# Side-chain swaps in a minibinder against a DUF4399 domain-containing protein

The target is a eukaryotic DUF4399 domain-containing protein.

Target sequence: MTPANAHAKDGKNGVYFIEPRGDNPVVGQEFVAKFGVKGYELAPASAGLQEGTGHHHLIIDGPAFVEKGQEIPFDDTHLHFGKAQKEGTVKLSPGEHTLTLQFADAKHRSFGKKFAKRITVVVE

Starting minibinder sequence: QLYEIMDKIYEDFEEIANAIAQEIRLSLAASGSEELKALKKRLIEIYEEFHSIYVKFQDERKKQQ

Computed backbone of the complex, before any changes:
């Protein structure tokens, strides 16, 4: 088995935080998070279900990912970026929080673990 | 057309809902009152209902393609 096969799942496809960066980054109580995706194209939810497209969601203090096909809730800990935004303002109380970036289709159904990334931030 | 108007309204609603959701979450972390908890719950229900209506409009649009 080649090294390339060992890294295929962790390869270049997925979602990531452009901001904040690093391990356990320190942030203020209000900051702009910036999102990236590879392997899907950003499209607004209003464009409807189209193969190979989706948009970002941010989960505050939640699971590492939403199971593939499950709808992402619309509540106080789930932020929706259905206009295909690449960034969003985040407000957090002081202390340690997790942020999970999750990609989902136009009906807000998760693309699963492959297109999710959870980080821990330290809010001052 | 009605569908285009609903798309715009929903997109604006979603941005406003994100901002309100964050303020509600922060108020609960600060040990909000029972009245504030009830208002938060009601606002979430309204947001969920509007989302459900929007999904039905999207489904209806798809049938006409």
């Amino acid at each position: 088995m080649t090294p390339a096969n060992a890294h295929a799942k962790d390869g270049k496809n997925g979602v990531y935080f452009i901001e904040p960066r690093g391990d356990n980054p320190v942030v203020g109580q209000e900051f702009v998070a910036k999102f990236g995706v590879k392997g899907y194209e950003l499209a607004p939810a209003s464009a409807g279900l189209q193969e190979g497209t989706g948009h970002h969601h941010l989960i505050i203090d939640g699971p590492a990912f939403v199971e593939k096909g499950q709808e992402i809730p619309f509540d106080d800990t789930h932020l929706h970026f259905g206009k295909a935004q690449k960034e969003g303002t985040v407000k957090l109380s002081p202390g340690e929080h997790t942020l999970t970036l999750q990609f989902a289709d136009a009906k807000h159904r998760s693309f699963g673990k492959k297109f999710a990334k959870r980080i821990t931030v330290v809010v001052e | 057309q009605l569908y285009e108007i609903m798309d715009k309204i929903y997109e604006d609603f979603e941005e406003i809902a994100n901002a309100i959701a964050q303020e509600i979450r922060l108020s609960l972390a600060a040990s909000g009152s029972e009245e504030l908890k009830a208002l938060k719950k009601r606002l979430i229900e309204i947001y969920e209902e509007f989302h459900s209506i929007y999904v039905k409009f999207q489904d209806e649009r798809k049938k006409q393609q």

All structures and outcomes described here were predicted by computation, and none was measured in an experiment.

## Variant 1: Asn18Thr

With Asn18Thr, in the binder's first helix, computed binding went up sharply. Asn18 had rested against Leu79 in a target strand and hydrogen-bonded to the backbone of neighbouring His80. Threonine kept only the Leu79 contact, where its compact shape and methyl group may fit better.

Elsewhere, binder Asp12 gained a salt bridge to target Lys83, and binder Leu43 and Tyr54 met target Phe74 and Ser46, respectively. Binder His51 and Asp59 lost their links to target His108 and Lys107, so the benefit may partly reflect a resettled interface. This became the best design so far.

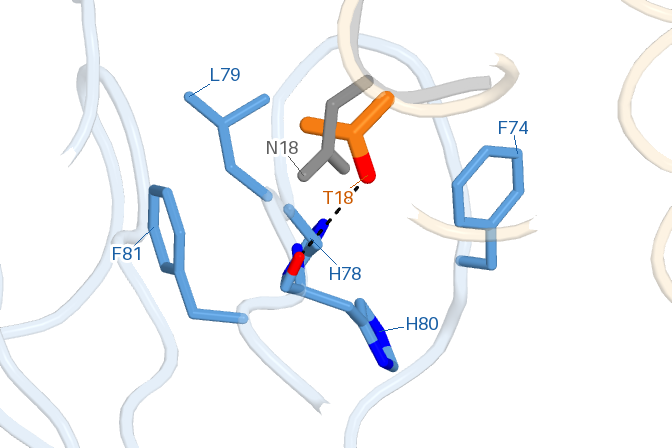
Asn18Thr is shown near target Phe74, Leu79 and His80, with the old side chain in gray, the new one in orange and target residues in blue. In every panel, a dashed line is a polar contact in that particular model; a bond that most other predictions lack is treated as absent in the text.

## Variant 2: Ala21Leu

The first-helix swap Ala21Leu was superior by the score. Alanine had reached only Asp76 of a target loop, whereas leucine lay along Phe74, Asp75 and Asp76. The larger nonpolar side chain probably covered this loop more fully, outweighing the lost contacts of binder Leu26 with target Ser93 and binder Leu43 with target Phe74. Leu21 was carried forward with Thr18.

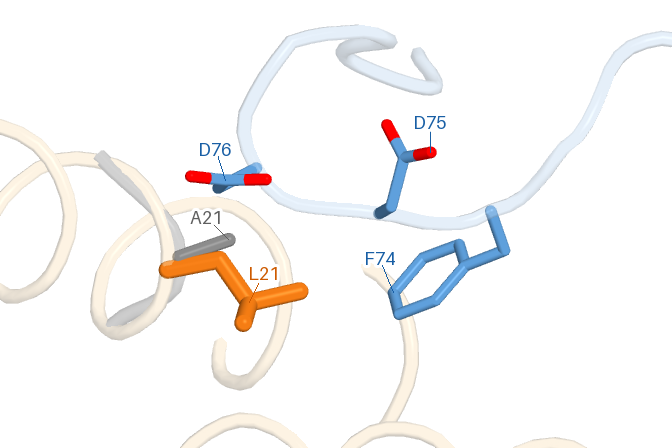
Ala21Leu is shown beside target Phe74, Asp75 and Asp76.

## Variant 3: Val55Glu

Val55Glu, in the second helix, left computed binding essentially level. Valine had no lasting contact with the target, and glutamate formed a salt bridge to target Lys107. Exposed charge pairs often gain little because water already solvates both partners, which may apply here. Val55 stayed.

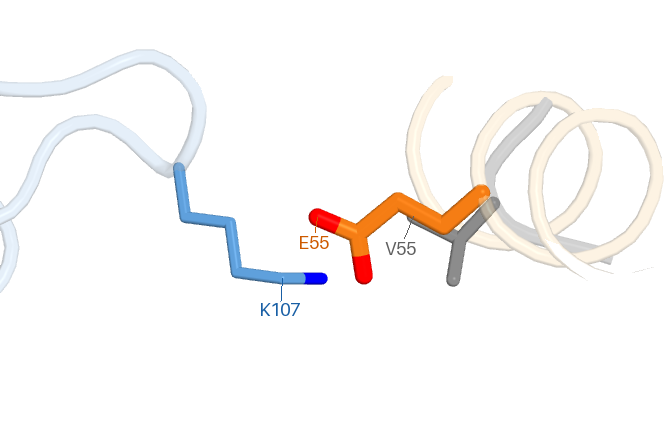
Val55Glu is shown with target Lys107.

## Variant 4: Asp59Glu

Lengthening a second-helix acid through Asp59Glu was predicted to be harmless but no help. Neither side chain engaged the target steadily, and although binder Leu26 regained target Ser93, the swap was not kept.

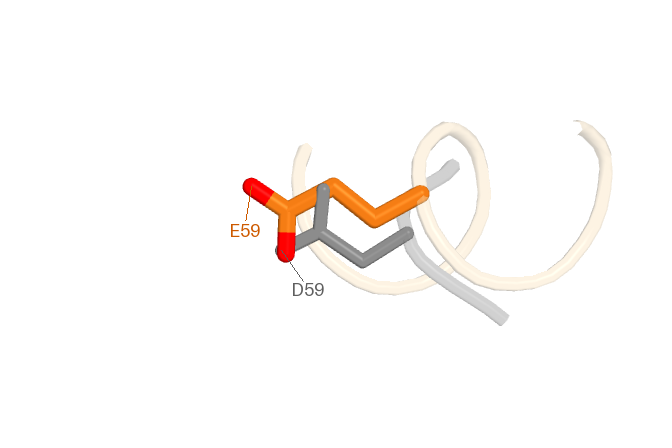
Asp59Glu is shown with no target residue close enough to draw.

## Variant 5: Thr18Trp

Thr18Trp sent computed binding steeply down. Tryptophan still touched target Leu79 and added Phe81, while binder Leu26 recovered target Ser93. However, binder Glu11 and Glu15 stopped packing against target Ser46 and Lys83, respectively. The bulky ring may have pushed this part of the first helix out of place. With threonine ahead of both asparagine and tryptophan, the site seemed to suit a small, partly nonpolar residue. Thr18 was retained.

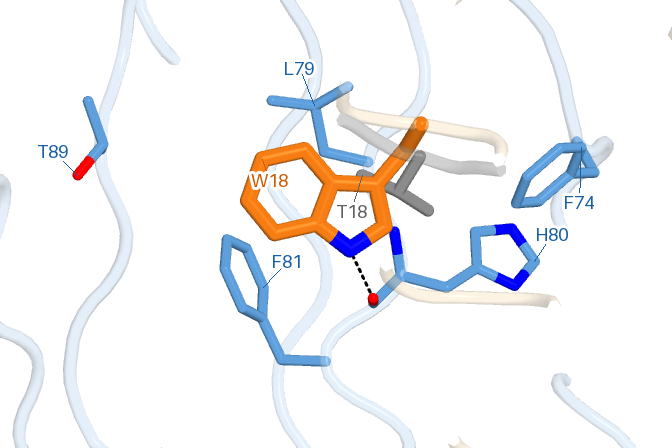
Thr18Trp is shown among target Phe74, Leu79, His80, Phe81 and Thr89.

## Variant 6: Ala29Glu and Glu48Tyr

Together, Ala29Glu in the first helix and Glu48Tyr in the second were predicted to be helpful. Neither original residue had a steady partner on the target. Glu29 now hydrogen-bonded to target Ser93, while Tyr48 packed against target Phe74 and hydrogen-bonded to its backbone. Binder Glu14 also reached Phe74, and binder Leu26 returned to Ser93.

Tyrosine offers a ring for packing and a hydroxyl for bonding, a plausible match for this loop. Because the swaps arrived together, though, neither could be credited alone. Both entered the best design so far.

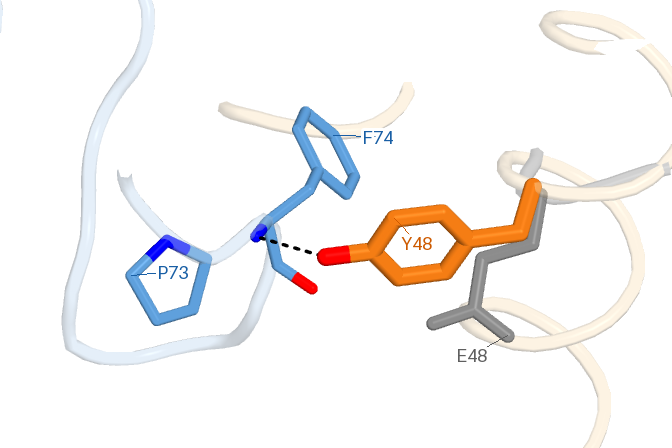
Glu48Tyr is shown next to target Pro73 and Phe74.

## Variant 7: Val55Glu

Tried on the updated design, Val55Glu was neither superior nor inferior by the score. Glutamate again paired with target Lys107, where valine had made no steady contact. The salt bridge had thus brought no predicted benefit in either background, and valine remained.

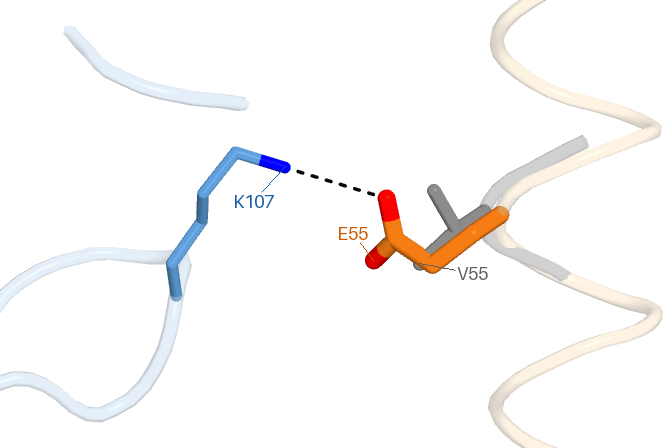
Val55Glu is shown near target Lys107 in the updated design.

## Variant 8: Glu23Asp

Computed binding hardly moved with Glu23Asp in the first helix. Glutamate had both packed against target Lys91 and formed a salt bridge with it. The shorter aspartate kept only the salt bridge, suggesting that the packing mattered little. Glu23 was left in place.

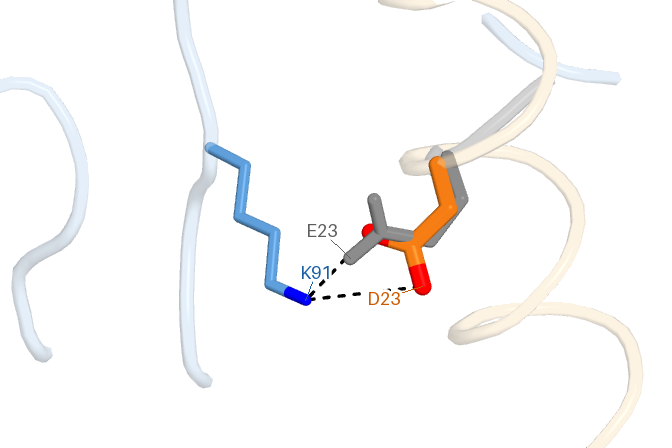
Glu23Asp is shown with target Lys91.

## Variant 9: Asp7Ala

Asp7Ala, early in the first helix, was predicted to be neutral. Aspartate had leaned on Ser46 in a target helix, which alanine only grazed. Binder Tyr10 also lost a hydrogen bond to target His108. Neither interaction appeared essential, but the swap offered no advantage and was dropped.

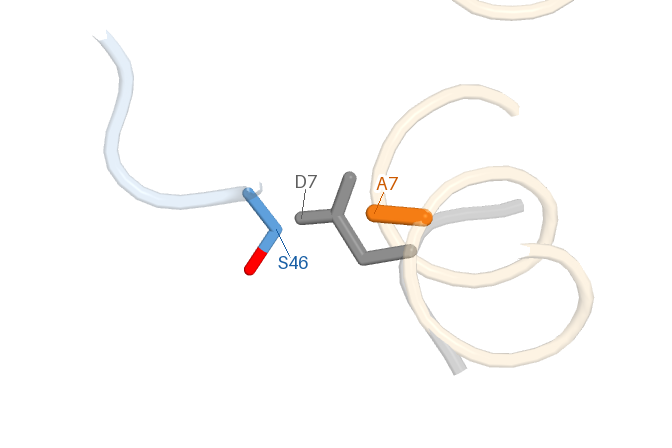
Asp7Ala is shown beside target Ser46.

## Variant 10: Arg25Leu

The first-helix swap Arg25Leu proved far inferior by the score. Arginine had packed against target Asp76 and hydrogen-bonded to the backbones of both Asp76 and Lys91, linking a loop and a strand. Leucine preserved the packing but had no side-chain donors to offer. As no other contacts changed, the missing hydrogen bonds were the likeliest cause. Arg25 was kept.

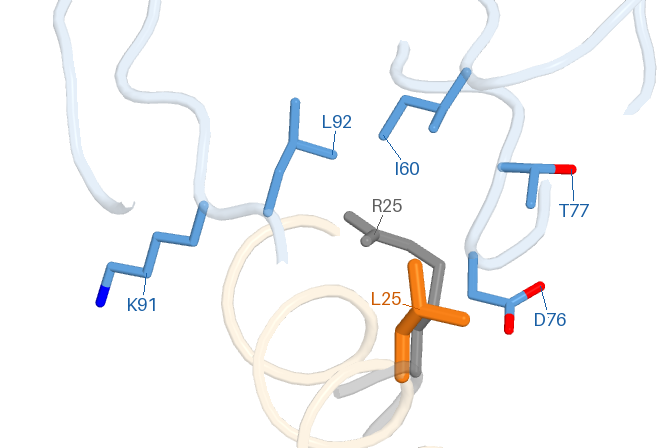
Arg25Leu is shown among target Ile60, Asp76, Thr77, Lys91 and Leu92.

## Variant 11: Ile44Asn

In the second helix, Ile44Asn was predicted to be very harmful. Isoleucine had packed against target Asp75. Asparagine did too, adding hydrogen bonds to the side chain and backbone of target Asp76, and binder His51 picked up target Glu71, Phe74 and His108. Meanwhile, binder Tyr10 lost its bond to target His108, Glu11 its packing on target Ser46, and Asp12 its salt bridge to target Lys83.

The binder may have shifted at the expense of its first helix. Asparagine is also costlier to bury and less suited to helices than isoleucine, which could have offset the new bonds. Ile44 stayed.

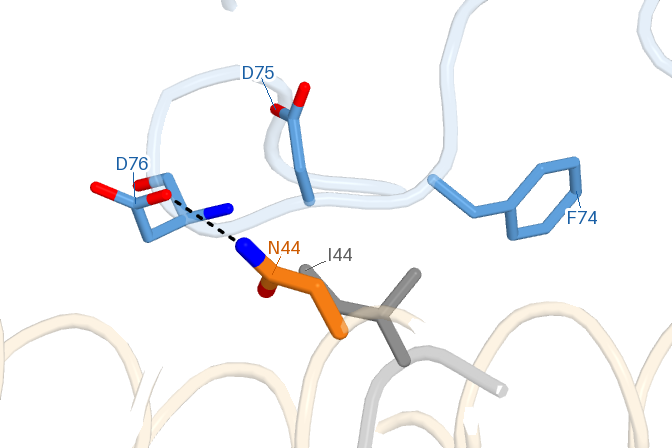
Ile44Asn is shown against target Phe74, Asp75 and Asp76.

## Variant 12: Glu60Ile

Glu60Ile, late in the second helix, made no real difference to computed binding. Neither residue held a contact with the target, so the added nonpolar surface apparently had nothing there to cover. The swap was set aside.

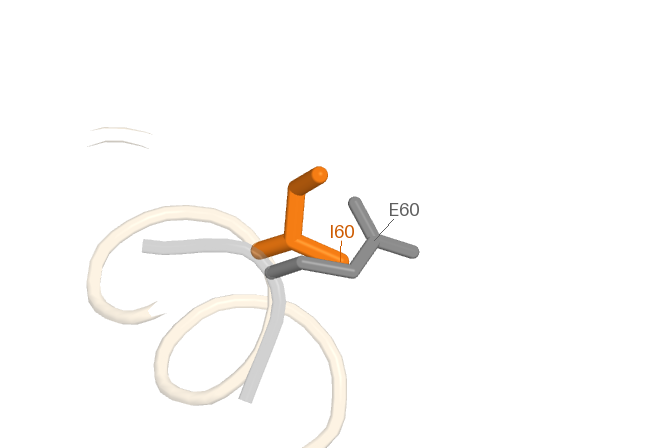
Glu60Ile is shown with no target residue within drawing range.

## Variant 13: Ala17Ser

By the score, Ala17Ser in the first helix was about equal to the best design so far. Both small side chains sat against target Phe74, and serine's hydroxyl found no hydrogen-bond partner on the target. Alanine was retained.

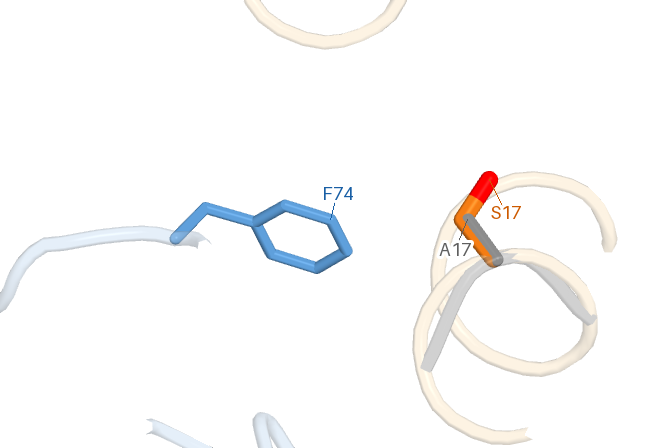
Ala17Ser is shown beside target Phe74.

## Variant 14: Gln1Asn

Gln1Asn had no appreciable effect on computed binding. At the binder's N-terminus, neither amide made a lasting contact with the target, and the swap was not adopted.

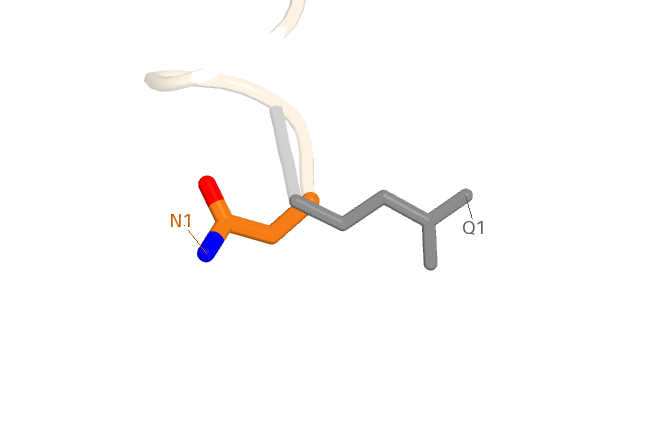
Gln1Asn is shown with no target residue near enough to appear.

## Variant 15: Leu21Met

Leu21Met was predicted to be harmless, without any gain. Methionine covered target Phe74, Asp75 and Asp76 as leucine had, although binder Tyr10 lost target His108 and binder Glu14 lost target Phe74. Given the earlier advance over alanine, nonpolar reach seemed to matter more here than exact shape. Leu21 remained.

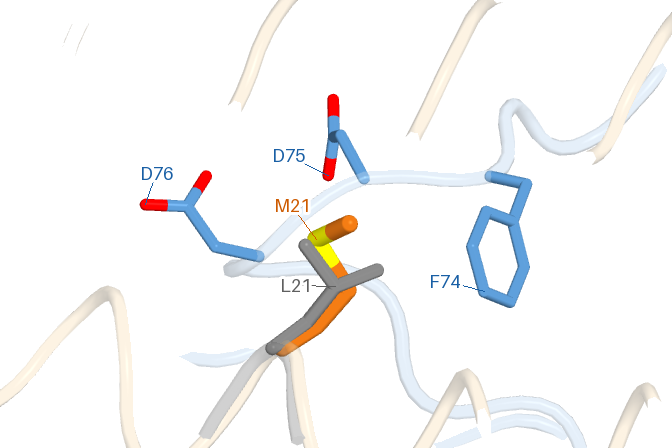
Leu21Met is shown along target Phe74, Asp75 and Asp76.

## Variant 16: Glu29Gln

Computed binding held roughly steady with Glu29Gln. Glutamine hydrogen-bonded to target Ser93 just as glutamate had, so the negative charge appeared unnecessary. Since the bond survived, its own worth remained untested. Glu29 was kept.

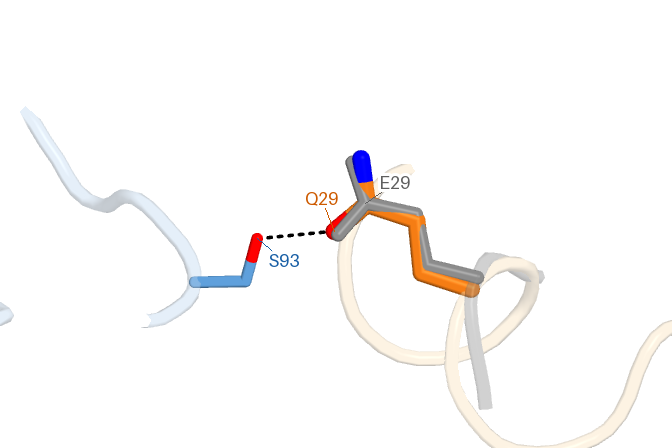
Glu29Gln is shown with target Ser93.

## The overall best design

Variant 6 was the overall best, carrying Asn18Thr, Ala21Leu, Ala29Glu and Glu48Tyr. It was far superior to the start by the score, and its interface was predicted with confidence.

Final sequence: QLYEIMDKIYEDFEEIATAILQEIRLSLEASGSEELKALKKRLIEIYYEFHSIYVKFQDERKKQQ

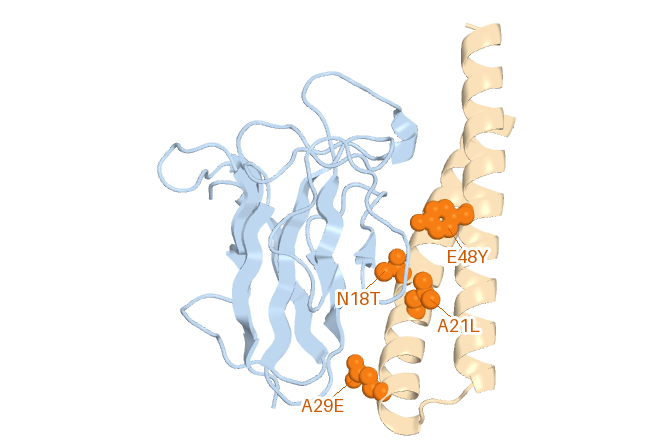
The whole final complex is shown with the target in pale blue, the binder in pale orange and the side chains that differ from the start as orange spheres.

## What this target wants from a binder

The predictions favor a compact threonine at binder position 18 against target Leu79, and arginine at 25 to bond with the target backbone at Asp76 and Lys91. Along the target loop from Phe74 to Asp76, they favor nonpolar side chains: leucine or methionine at binder position 21 and isoleucine at 44. Binder Tyr48 against target Phe74 and a hydrogen-bonding residue at 29 facing target Ser93 are supported only as a pair.

Binder Glu11, Asp12 and Glu15 around target Lys83, and binder Gln22 bonding to the target backbone at Thr89 and Lys91, also belong to the modelled interface, though none was swapped. The changes tried at binder positions 1, 7, 17, 23, 55, 59 and 60 mattered little.

The predictions argue against a bulky ring at binder position 18, a side chain unable to donate hydrogen bonds at 25, and a small polar residue at 44. They also warn against judging a swap by its new contacts alone, since both large losses in computed binding that came with new contacts also loosened the first helix's hold on target Ser46 and Lys83.